Side-chain replacements in a nanobody designed against a Spiroplasma BspA family protein

The nanobody covered a surface formed by loops of a BspA family leucine-rich repeat surface protein from Spiroplasma, where exposed aromatic side chains lie beside polar and acidic ones. All structures and effects on binding described here were computed, and none was tested by experiment.

Target sequence, possibly a single domain of the protein: MPKTIKEVPDKLPSEITSLNFMFLGASQFNQDLSTWDVSRVEDMVGTFANTLAFNQDISKWDSSKVVDMGYMFYKASLFNKDLSKWNVNEVLWHGWFAKNSEFENDPNKWPKFKN

Starting nanobody, 115 residues: QVQLVESGGGLVQAGGSLRLSCAASGFISISANLYWYRQAPGKEREWVAAIIPILDVIEYADSVKGRFTISRDNAKNTVYLQMNSLKPEDTAVYYCYVSSYNSYWGQGTQVTVSA

Predicted structure:
Amino acid sequence: MPKTIKEVPDKLPSEITSLNFMFLGASQFNQDLSTWDVSRVEDMVGTFANTLAFNQDISKWDSSKVVDMGYMFYKASLFNKDLSKWNVNEVLWHGWFAKNSEFENDPNKWPKFKN
Amino acid sequence: QVQLVESGGGLVQAGGSLRLSCAASGFISISANLYWYRQAPGKEREWVAAIIPILDVIEYADSVKGRFTISRDNAKNTVYLQMNSLKPEDTAVYYCYVSSYNSYWGQGTQVTVSA
């Protein structure tokens, strides 16, 4: 995705099983993604890394098949929504999940990772 | 569809070395994330190492840092794990995992380190 992206389709195509780096470095993106069906997604590595404006509520995403959330909010400037109810039972790696981000300051809002 | 086949496991004395290979049967993007995981008997699968090309990083679990090296050979479509200074606690089934638009697990190779 280009760093200047401002909007995406309302639906995530059903064949997509990875959101790795989808919004990496997006400076203006802040569209509501709550209508995206992520129930088939297996990877969310760096999805919102280095985002500057994104702060939409994605707490209702079905994360139950996600294996990897490494770097997901790495250096994310604004994101700080409550993700503590996400199902992260299948997540095996979440290294640097919110390192150097606003979200790093609120670990009680993080998914409840098993490890 | 990509199939991953690990090889190079076996029995080794503590202090020894092994090199694991993970051969892919199909196209793997140069930007794909490449991982090794392991699962010891009676324990949950745990992350060992990652190559994250888009971020230009290579990361290791603290327990293996300095002893293990993950690498890739794009021409051979293969991911490697060089394991040096092996310890009995490194005994596990080792799995490679590749993530891009889709994700793929290998079948695993057994590594046994005797005292």

Residues are numbered sequentially along each chain, without an antibody numbering scheme. Each round made replacements in the nanobody of the best design so far and was judged against that design.

Round 1 tested Ser100→Arg in CDR3, where the serine backbone hydrogen-bonded to target Ser18. The modelled interaction became much weaker, and the starting design was kept. Arginine preserved that bond and reached the backbone of target Asn20, but nanobody Tyr97 lost its hydrogen bond to target Asp43, and Tyr101 and Asn102 lost theirs to target Thr17. Accommodating the long side chain may have displaced the rest of the loop.

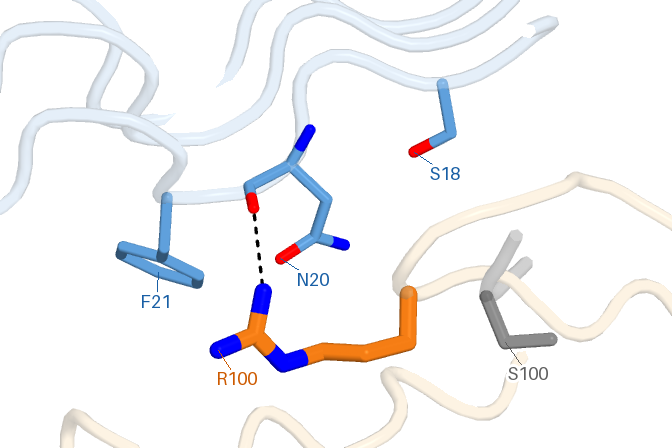
Ser100→Arg near target Ser18, Asn20 and Phe21, with the old side chain in gray, the new one in orange and target residues in blue. In every panel, a dashed line is a polar contact in that particular model; some don't hold up in repeat predictions, and the text doesn't count them.

Round 2 combined Asn33→Ser/Ile54→Glu/Ser100→Arg. Asn33 in CDR1 had grazed target Asn20, Phe21 and Val45, Ile54 in CDR2 had rested on Phe21, and Ser100 had its backbone bond to Ser18. The combination was superior by the score and became the best design so far. Glu54 still lay against Phe21, while Ser33 and Arg100 made only glancing contacts. Nanobody Tyr35 switched its hydrogen bond from target Asp68 to Asn20, Tyr37 bonded to Asp68 instead, and Leu55 reached target Tyr74. Since Arg100 alone had been unfavorable, one or both of its companions presumably made the difference.

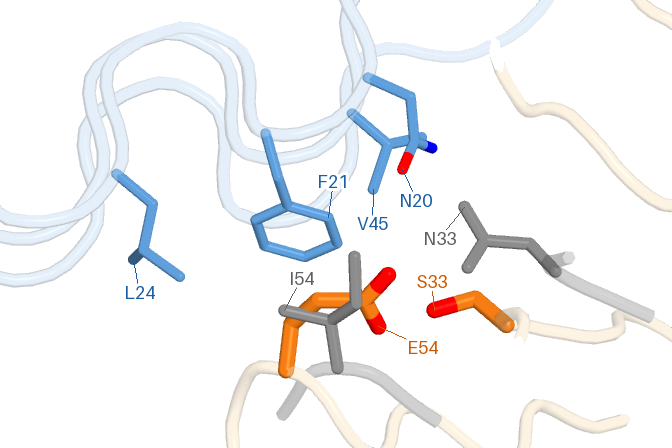
Ile54→Glu and Asn33→Ser with target Asn20, Phe21, Leu24 and Val45.

Round 3 made Val57→Thr at a CDR2 position that packed against target Tyr71. The score was essentially unchanged, and valine stayed. Threonine, similar in shape but more polar, only brushed the ring, suggesting that this packing contributed little.

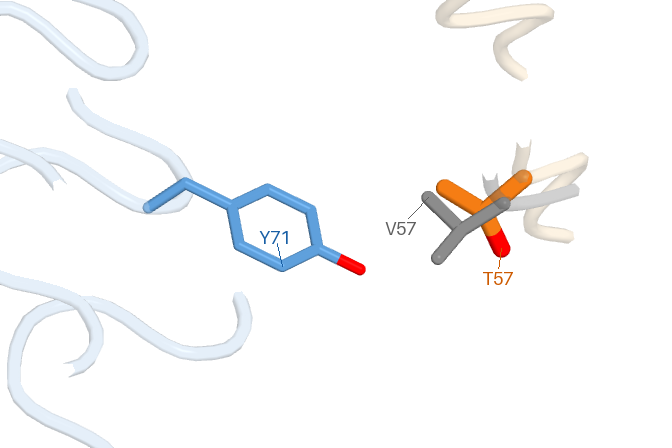
Val57→Thr beside target Tyr71.

In round 4, Asn102→Gly removed a CDR3 side chain from a residue that hydrogen-bonded to target Thr17 and the backbone of Glu15. This was expected to hurt binding severely and was discarded. The complex could not be modelled reliably. Glycine offers no side-chain hydrogen bonds and adds flexibility, either of which could have loosened the loop.

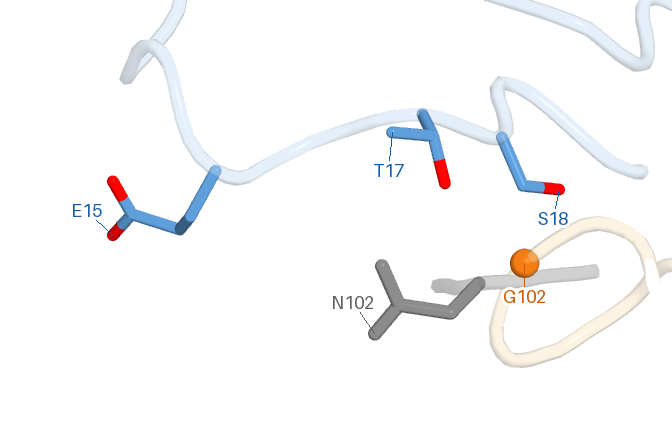
Asn102→Gly near target Glu15, Thr17 and Ser18.

Round 5 introduced Ile52→Thr in CDR2, where isoleucine sat among target Phe21, Tyr71 and Trp93. The variant was far inferior by the score and was dropped. Its placement on the target was uncertain, but a smaller, polar side chain would plausibly fill this aromatic cluster poorly.

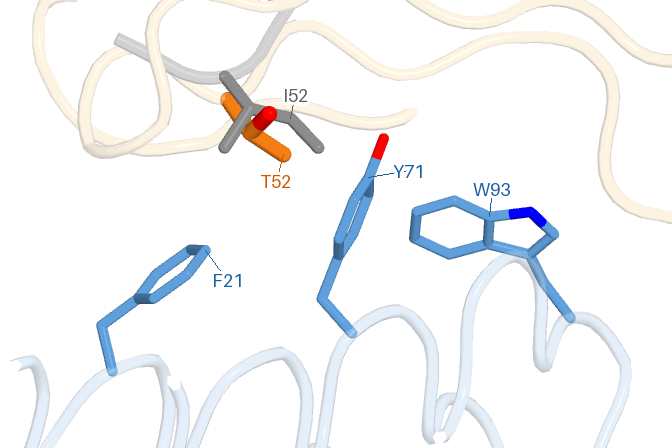
Ile52→Thr among target Phe21, Tyr71 and Trp93.

Glu59→Trp followed in round 6. This CDR2 glutamate had hydrogen-bonded to target Tyr71 and lain against both Tyr71 and Trp96. Predicted binding weakened sharply, so glutamate was retained. No dependable pose emerged. Although the neighbors are aromatic, their polar groups can donate hydrogen bonds to a carboxylate, a role that the bulky indole could not take over.

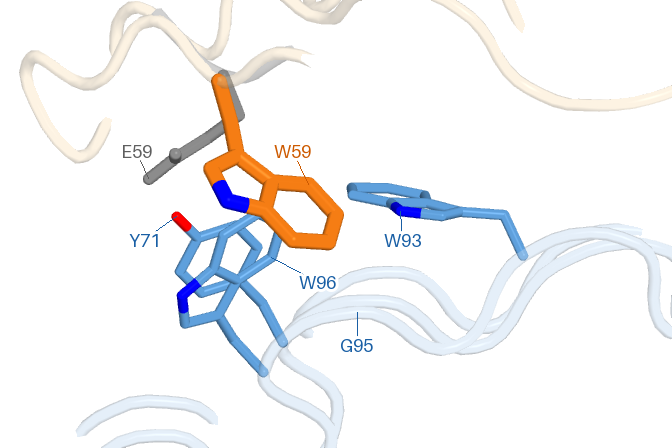
Glu59→Trp, laid onto the earlier design's pose, with target Tyr71, Trp93 and Trp96.

Round 7 enlarged three side chains with Tyr35→Trp/Ile52→Tyr/Leu55→Phe. Tyr35 in CDR1 had bonded to target Asn20 and packed against Val45 and Trp93. In CDR2, Ile52 had touched target Phe21, Tyr71 and Trp93, and Leu55 had touched Phe21, Tyr71 and Tyr74. The set proved far inferior by the score and was abandoned. The model gave no trustworthy arrangement, and although crowding was a possible cause, no single replacement could be blamed.

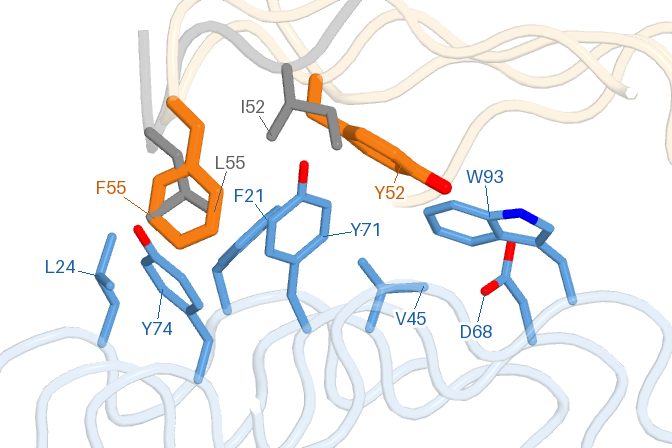
Leu55→Phe and Ile52→Tyr with target residues including Phe21, Tyr71, Tyr74 and Trp93.

Round 8 tested Tyr35→Asn alone, replacing the residue that spanned target Asn20, Val45 and Trp93. The modelled interaction weakened greatly, and tyrosine was kept. The binding geometry was left unresolved. Asparagine can form hydrogen bonds, but it probably lacked the reach and the ring surface to serve these partners together.

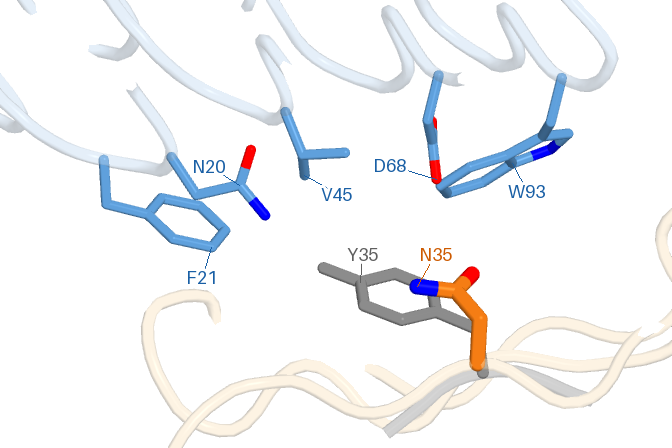
Tyr35→Asn near target Asn20, Val45, Asp68 and Trp93.

Round 9 comprised Tyr35→Gln/Glu59→Phe/Asn102→Thr. The original residues had hydrogen-bonded to target Asn20, to Tyr71, and to Glu15 and Thr17, respectively. Together the replacements were expected to hurt considerably, and none was adopted. No credible complex was obtained. Each position had already been sensitive to a different replacement, so the loss could have come from any or all of them.

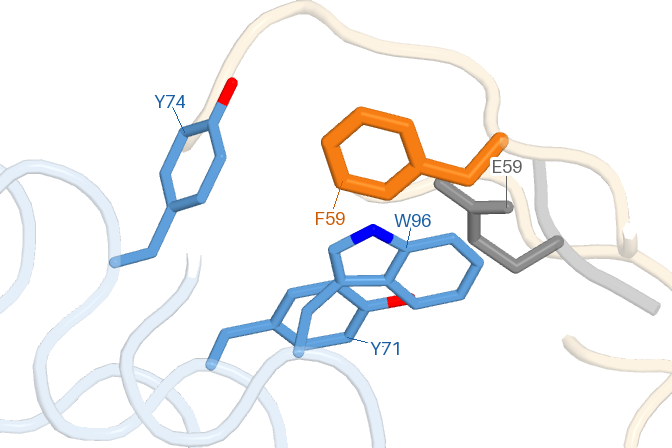
Glu59→Phe with target Tyr71, Tyr74 and Trp96.

In round 10, Tyr101→Trp altered a CDR3 residue that packed against target Ile16 and paired, backbone to backbone, with Thr17 and Ser18. The predicted interaction stayed about level, and tyrosine remained. Tryptophan preserved these contacts and also touched target Met22. Either large ring apparently sufficed to support the backbone pairing.

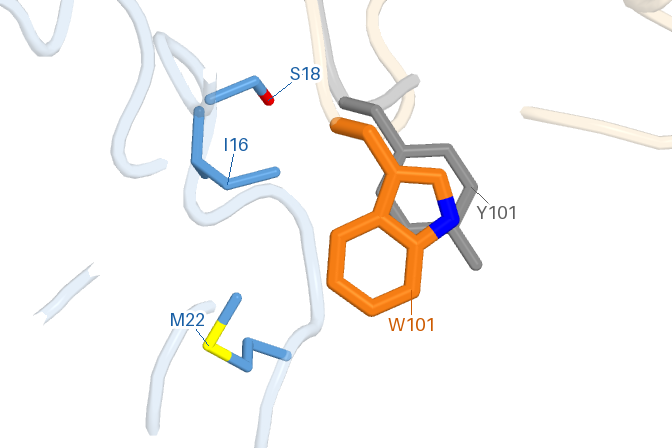
Tyr101→Trp beside target Ile16, Ser18 and Met22.

Round 11 examined Ser99→Leu in CDR3, where serine hydrogen-bonded to target Ser18 and Asp43. By the score this variant was markedly inferior, and it was set aside. It could not be positioned with confidence. Leucine has no hydroxyl and would press a larger, nonpolar group against a carboxylate, which likely explained the loss.

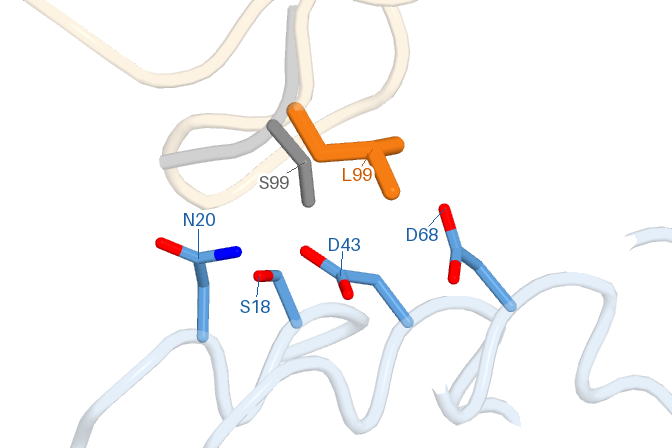
Ser99→Leu near target Ser18, Asn20 and Asp43.

Round 12 tried Ser103→Gly, at a CDR3 serine lying against target Glu42. The modelled interaction was much weaker, so serine stayed. The pose became unreliable, which the loss of so modest a contact did not readily explain. As at position 102, glycine may have made the loop too mobile.

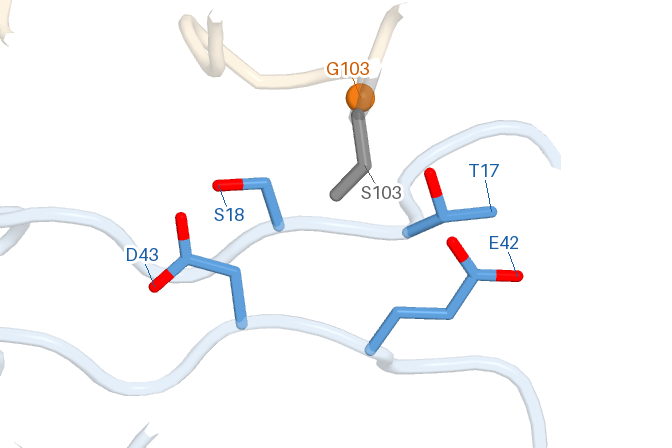
Ser103→Gly with target Thr17, Ser18, Glu42 and Asp43.

Round 13 placed a charge in CDR1 with Tyr35→Lys, in place of the ring that packed against target Val45 and Trp93 and bonded to Asn20. The replacement was expected to hurt and was not carried forward. Lysine formed salt bridges with target Asp43 and Asp68 and still touched Trp93, but gave up the Asn20 bond and the Val45 contact. The ion pairs may not have repaid the loss of the ring and the cost of removing water from charged groups.

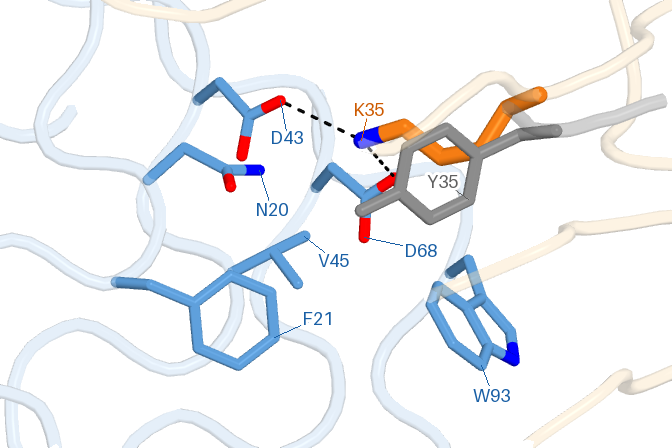
Tyr35→Lys with target Asn20, Asp43, Val45, Asp68 and Trp93.

Round 14 made Ile52→Phe at the position surrounded by target Phe21, Tyr71 and Trp93. The modelled interaction grew stronger, and this variant became the best design so far. Phenylalanine kept those partners and added target Val45. Nanobody Ser33, Tyr35 and Trp47 gained hydrogen bonds to target Asn20, Asp43 and Asp68, respectively, while the Tyr35 contact with Trp93, the Tyr37 bond to Asp68 and the Leu55 contact with Tyr74 disappeared. Read alongside the threonine result, this suggested that the cluster favored fuller nonpolar packing. The tyrosine of round 7, accompanied by other replacements, was not a clean comparison.

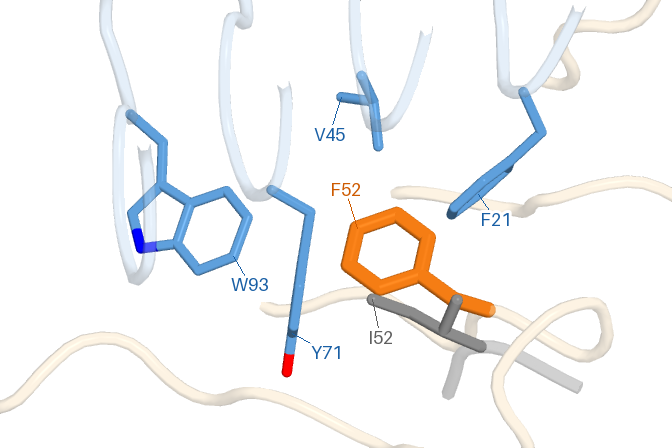
Ile52→Phe among target Phe21, Val45, Tyr71 and Trp93.

Round 15 combined Tyr35→Lys/Glu54→Trp/Tyr101→Ala. Tyr35 had bonded to target Asn20 and Asp43, Glu54 had rested on Phe21, and Tyr101 had packed against Ile16 and Met22 while pairing with the Thr17 and Ser18 backbone. The result was far inferior by the score and was discarded. Lys35 again formed salt bridges, and Trp54 spread over target Met1, Pro2, Phe21 and Leu24, but Ala101 kept only the Ser18 pairing. Nanobody Trp47 and Glu59 also lost their bonds to target Asp68 and Trp96. Removing both tyrosines plausibly outweighed any added packing, though the effect of Trp54 itself remained unknown.

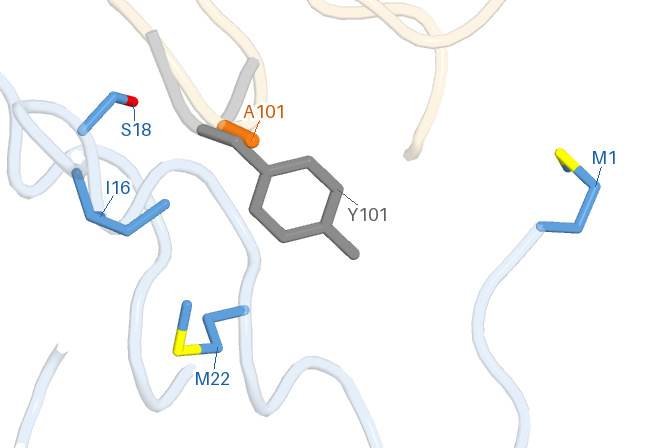
Tyr101→Ala with target Met1, Ile16, Ser18 and Met22.

Round 16 lengthened the side chain resting on target Tyr71 with Val57→Leu. Predicted binding weakened, and valine was retained. Leucine still packed against Tyr71, and nanobody Tyr37 regained its bond to target Asp68, but the bonds from Trp47 to Asp68 and from Glu59 to target Trp96 were lost. The extra bulk may have nudged these neighbors out of position.

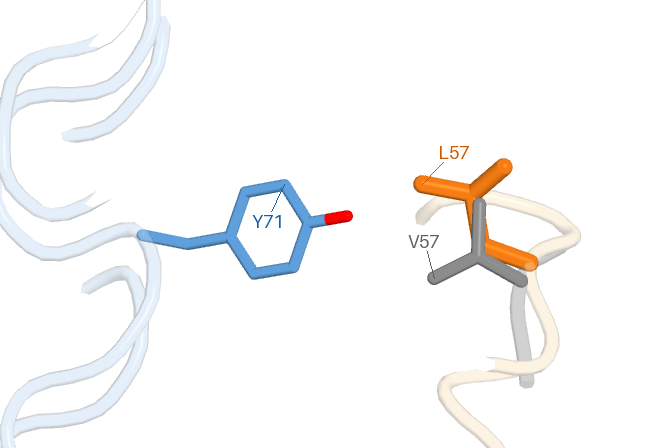
Val57→Leu beside target Tyr71.

Round 17 revisited Val57→Thr, again replacing the valine against target Tyr71, now with Phe52 present. This time it was expected to help, and the variant became the best design so far. Threonine again scarcely met Tyr71. Elsewhere, nanobody Glu44 reached target Leu92, Glu54 reached Leu24, and Tyr101 bonded to the Met1 backbone, while Tyr35 lost contact with Val45 and Tyr101 with Ile16. The local contacts did not explain the gain, which may have reflected a small shift of the whole nanobody.

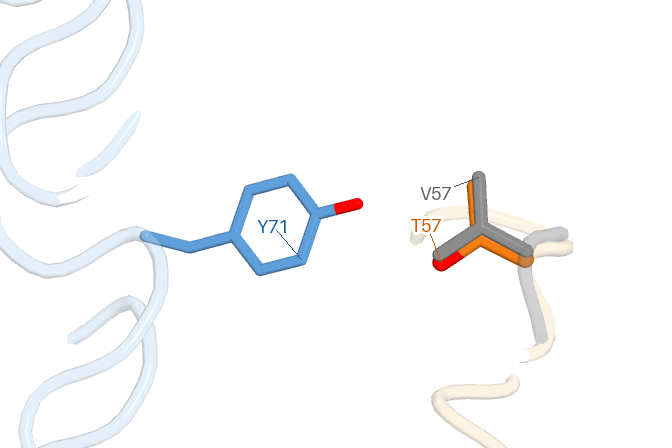
Val57→Thr next to target Tyr71.

Round 18 tested Tyr101→Val, where tyrosine bonded to the target Met1 backbone, packed against Met22 and paired with Thr17 and Ser18. The variant was inferior by the score and was not kept. Valine retained only the Ser18 pairing, and the new contacts of nanobody Glu44 and Glu54 vanished, despite some gains at Tyr35 and Tyr37. Since tryptophan had been tolerated, a large ring seemed to matter more than the hydroxyl.

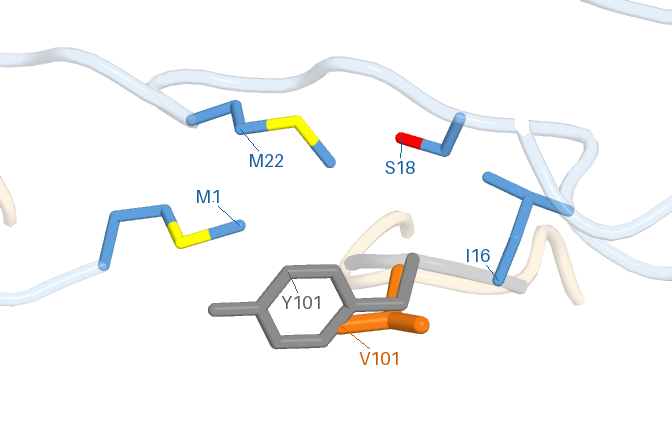
Tyr101→Val with target Met1, Ile16, Ser18 and Met22.

The best design overall was that of round 17, carrying Asn33→Ser/Ile52→Phe/Ile54→Glu/Val57→Thr/Ser100→Arg. It was far superior to the start by the score, and its interface was predicted with confidence.

Final nanobody: QVQLVESGGGLVQAGGSLRLSCAASGFISISASLYWYRQAPGKEREWVAAIFPELDTIEYADSVKGRFTISRDNAKNTVYLQMNSLKPEDTAVYYCYVSRYNSYWGQGTQVTVSA

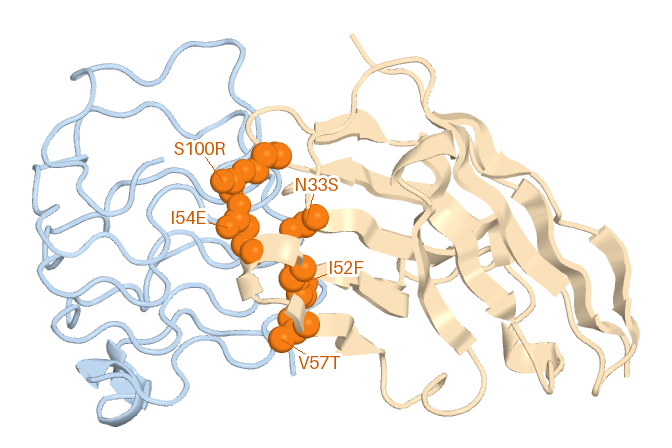
The whole final complex, with the target in pale blue, the nanobody in pale orange and side chains that differ from the start as orange spheres.

Against this target, the predictions favored filling the cluster of Phe21, Val45, Tyr71 and Trp93 with a large nonpolar side chain, best supplied by nanobody Phe52, with Leu55 alongside. At the polar border they favored Tyr35, bonding to target Asn20 and Asp43, and Glu59, bonding to target Tyr71 and Trp96. Position 57 suited a small, branched side chain, with threonine preferred once Phe52 was present. Ser33, Glu54 and Arg100 were supported only as a set. Framework residues Tyr37, Glu44, Arg45 and Trp47 covered target Leu92, with Glu44 also pairing with Lys114 and Trp47 meeting Asp68 and Trp93, but these were never varied.

In CDR3, the predictions favored a small hydroxyl side chain at 99, facing target Ser18 and Asp43, a large aromatic at 101, whose backbone paired with Thr17 and Ser18, and retention of Asn102 and Ser103. They disfavored glycine at 102 or 103, leucine at 57 or 99, threonine at 52, tryptophan at 59, valine at 101, and arginine at 100 on its own. Giving up the ring at 35 was also expected to hurt, even in exchange for salt bridges.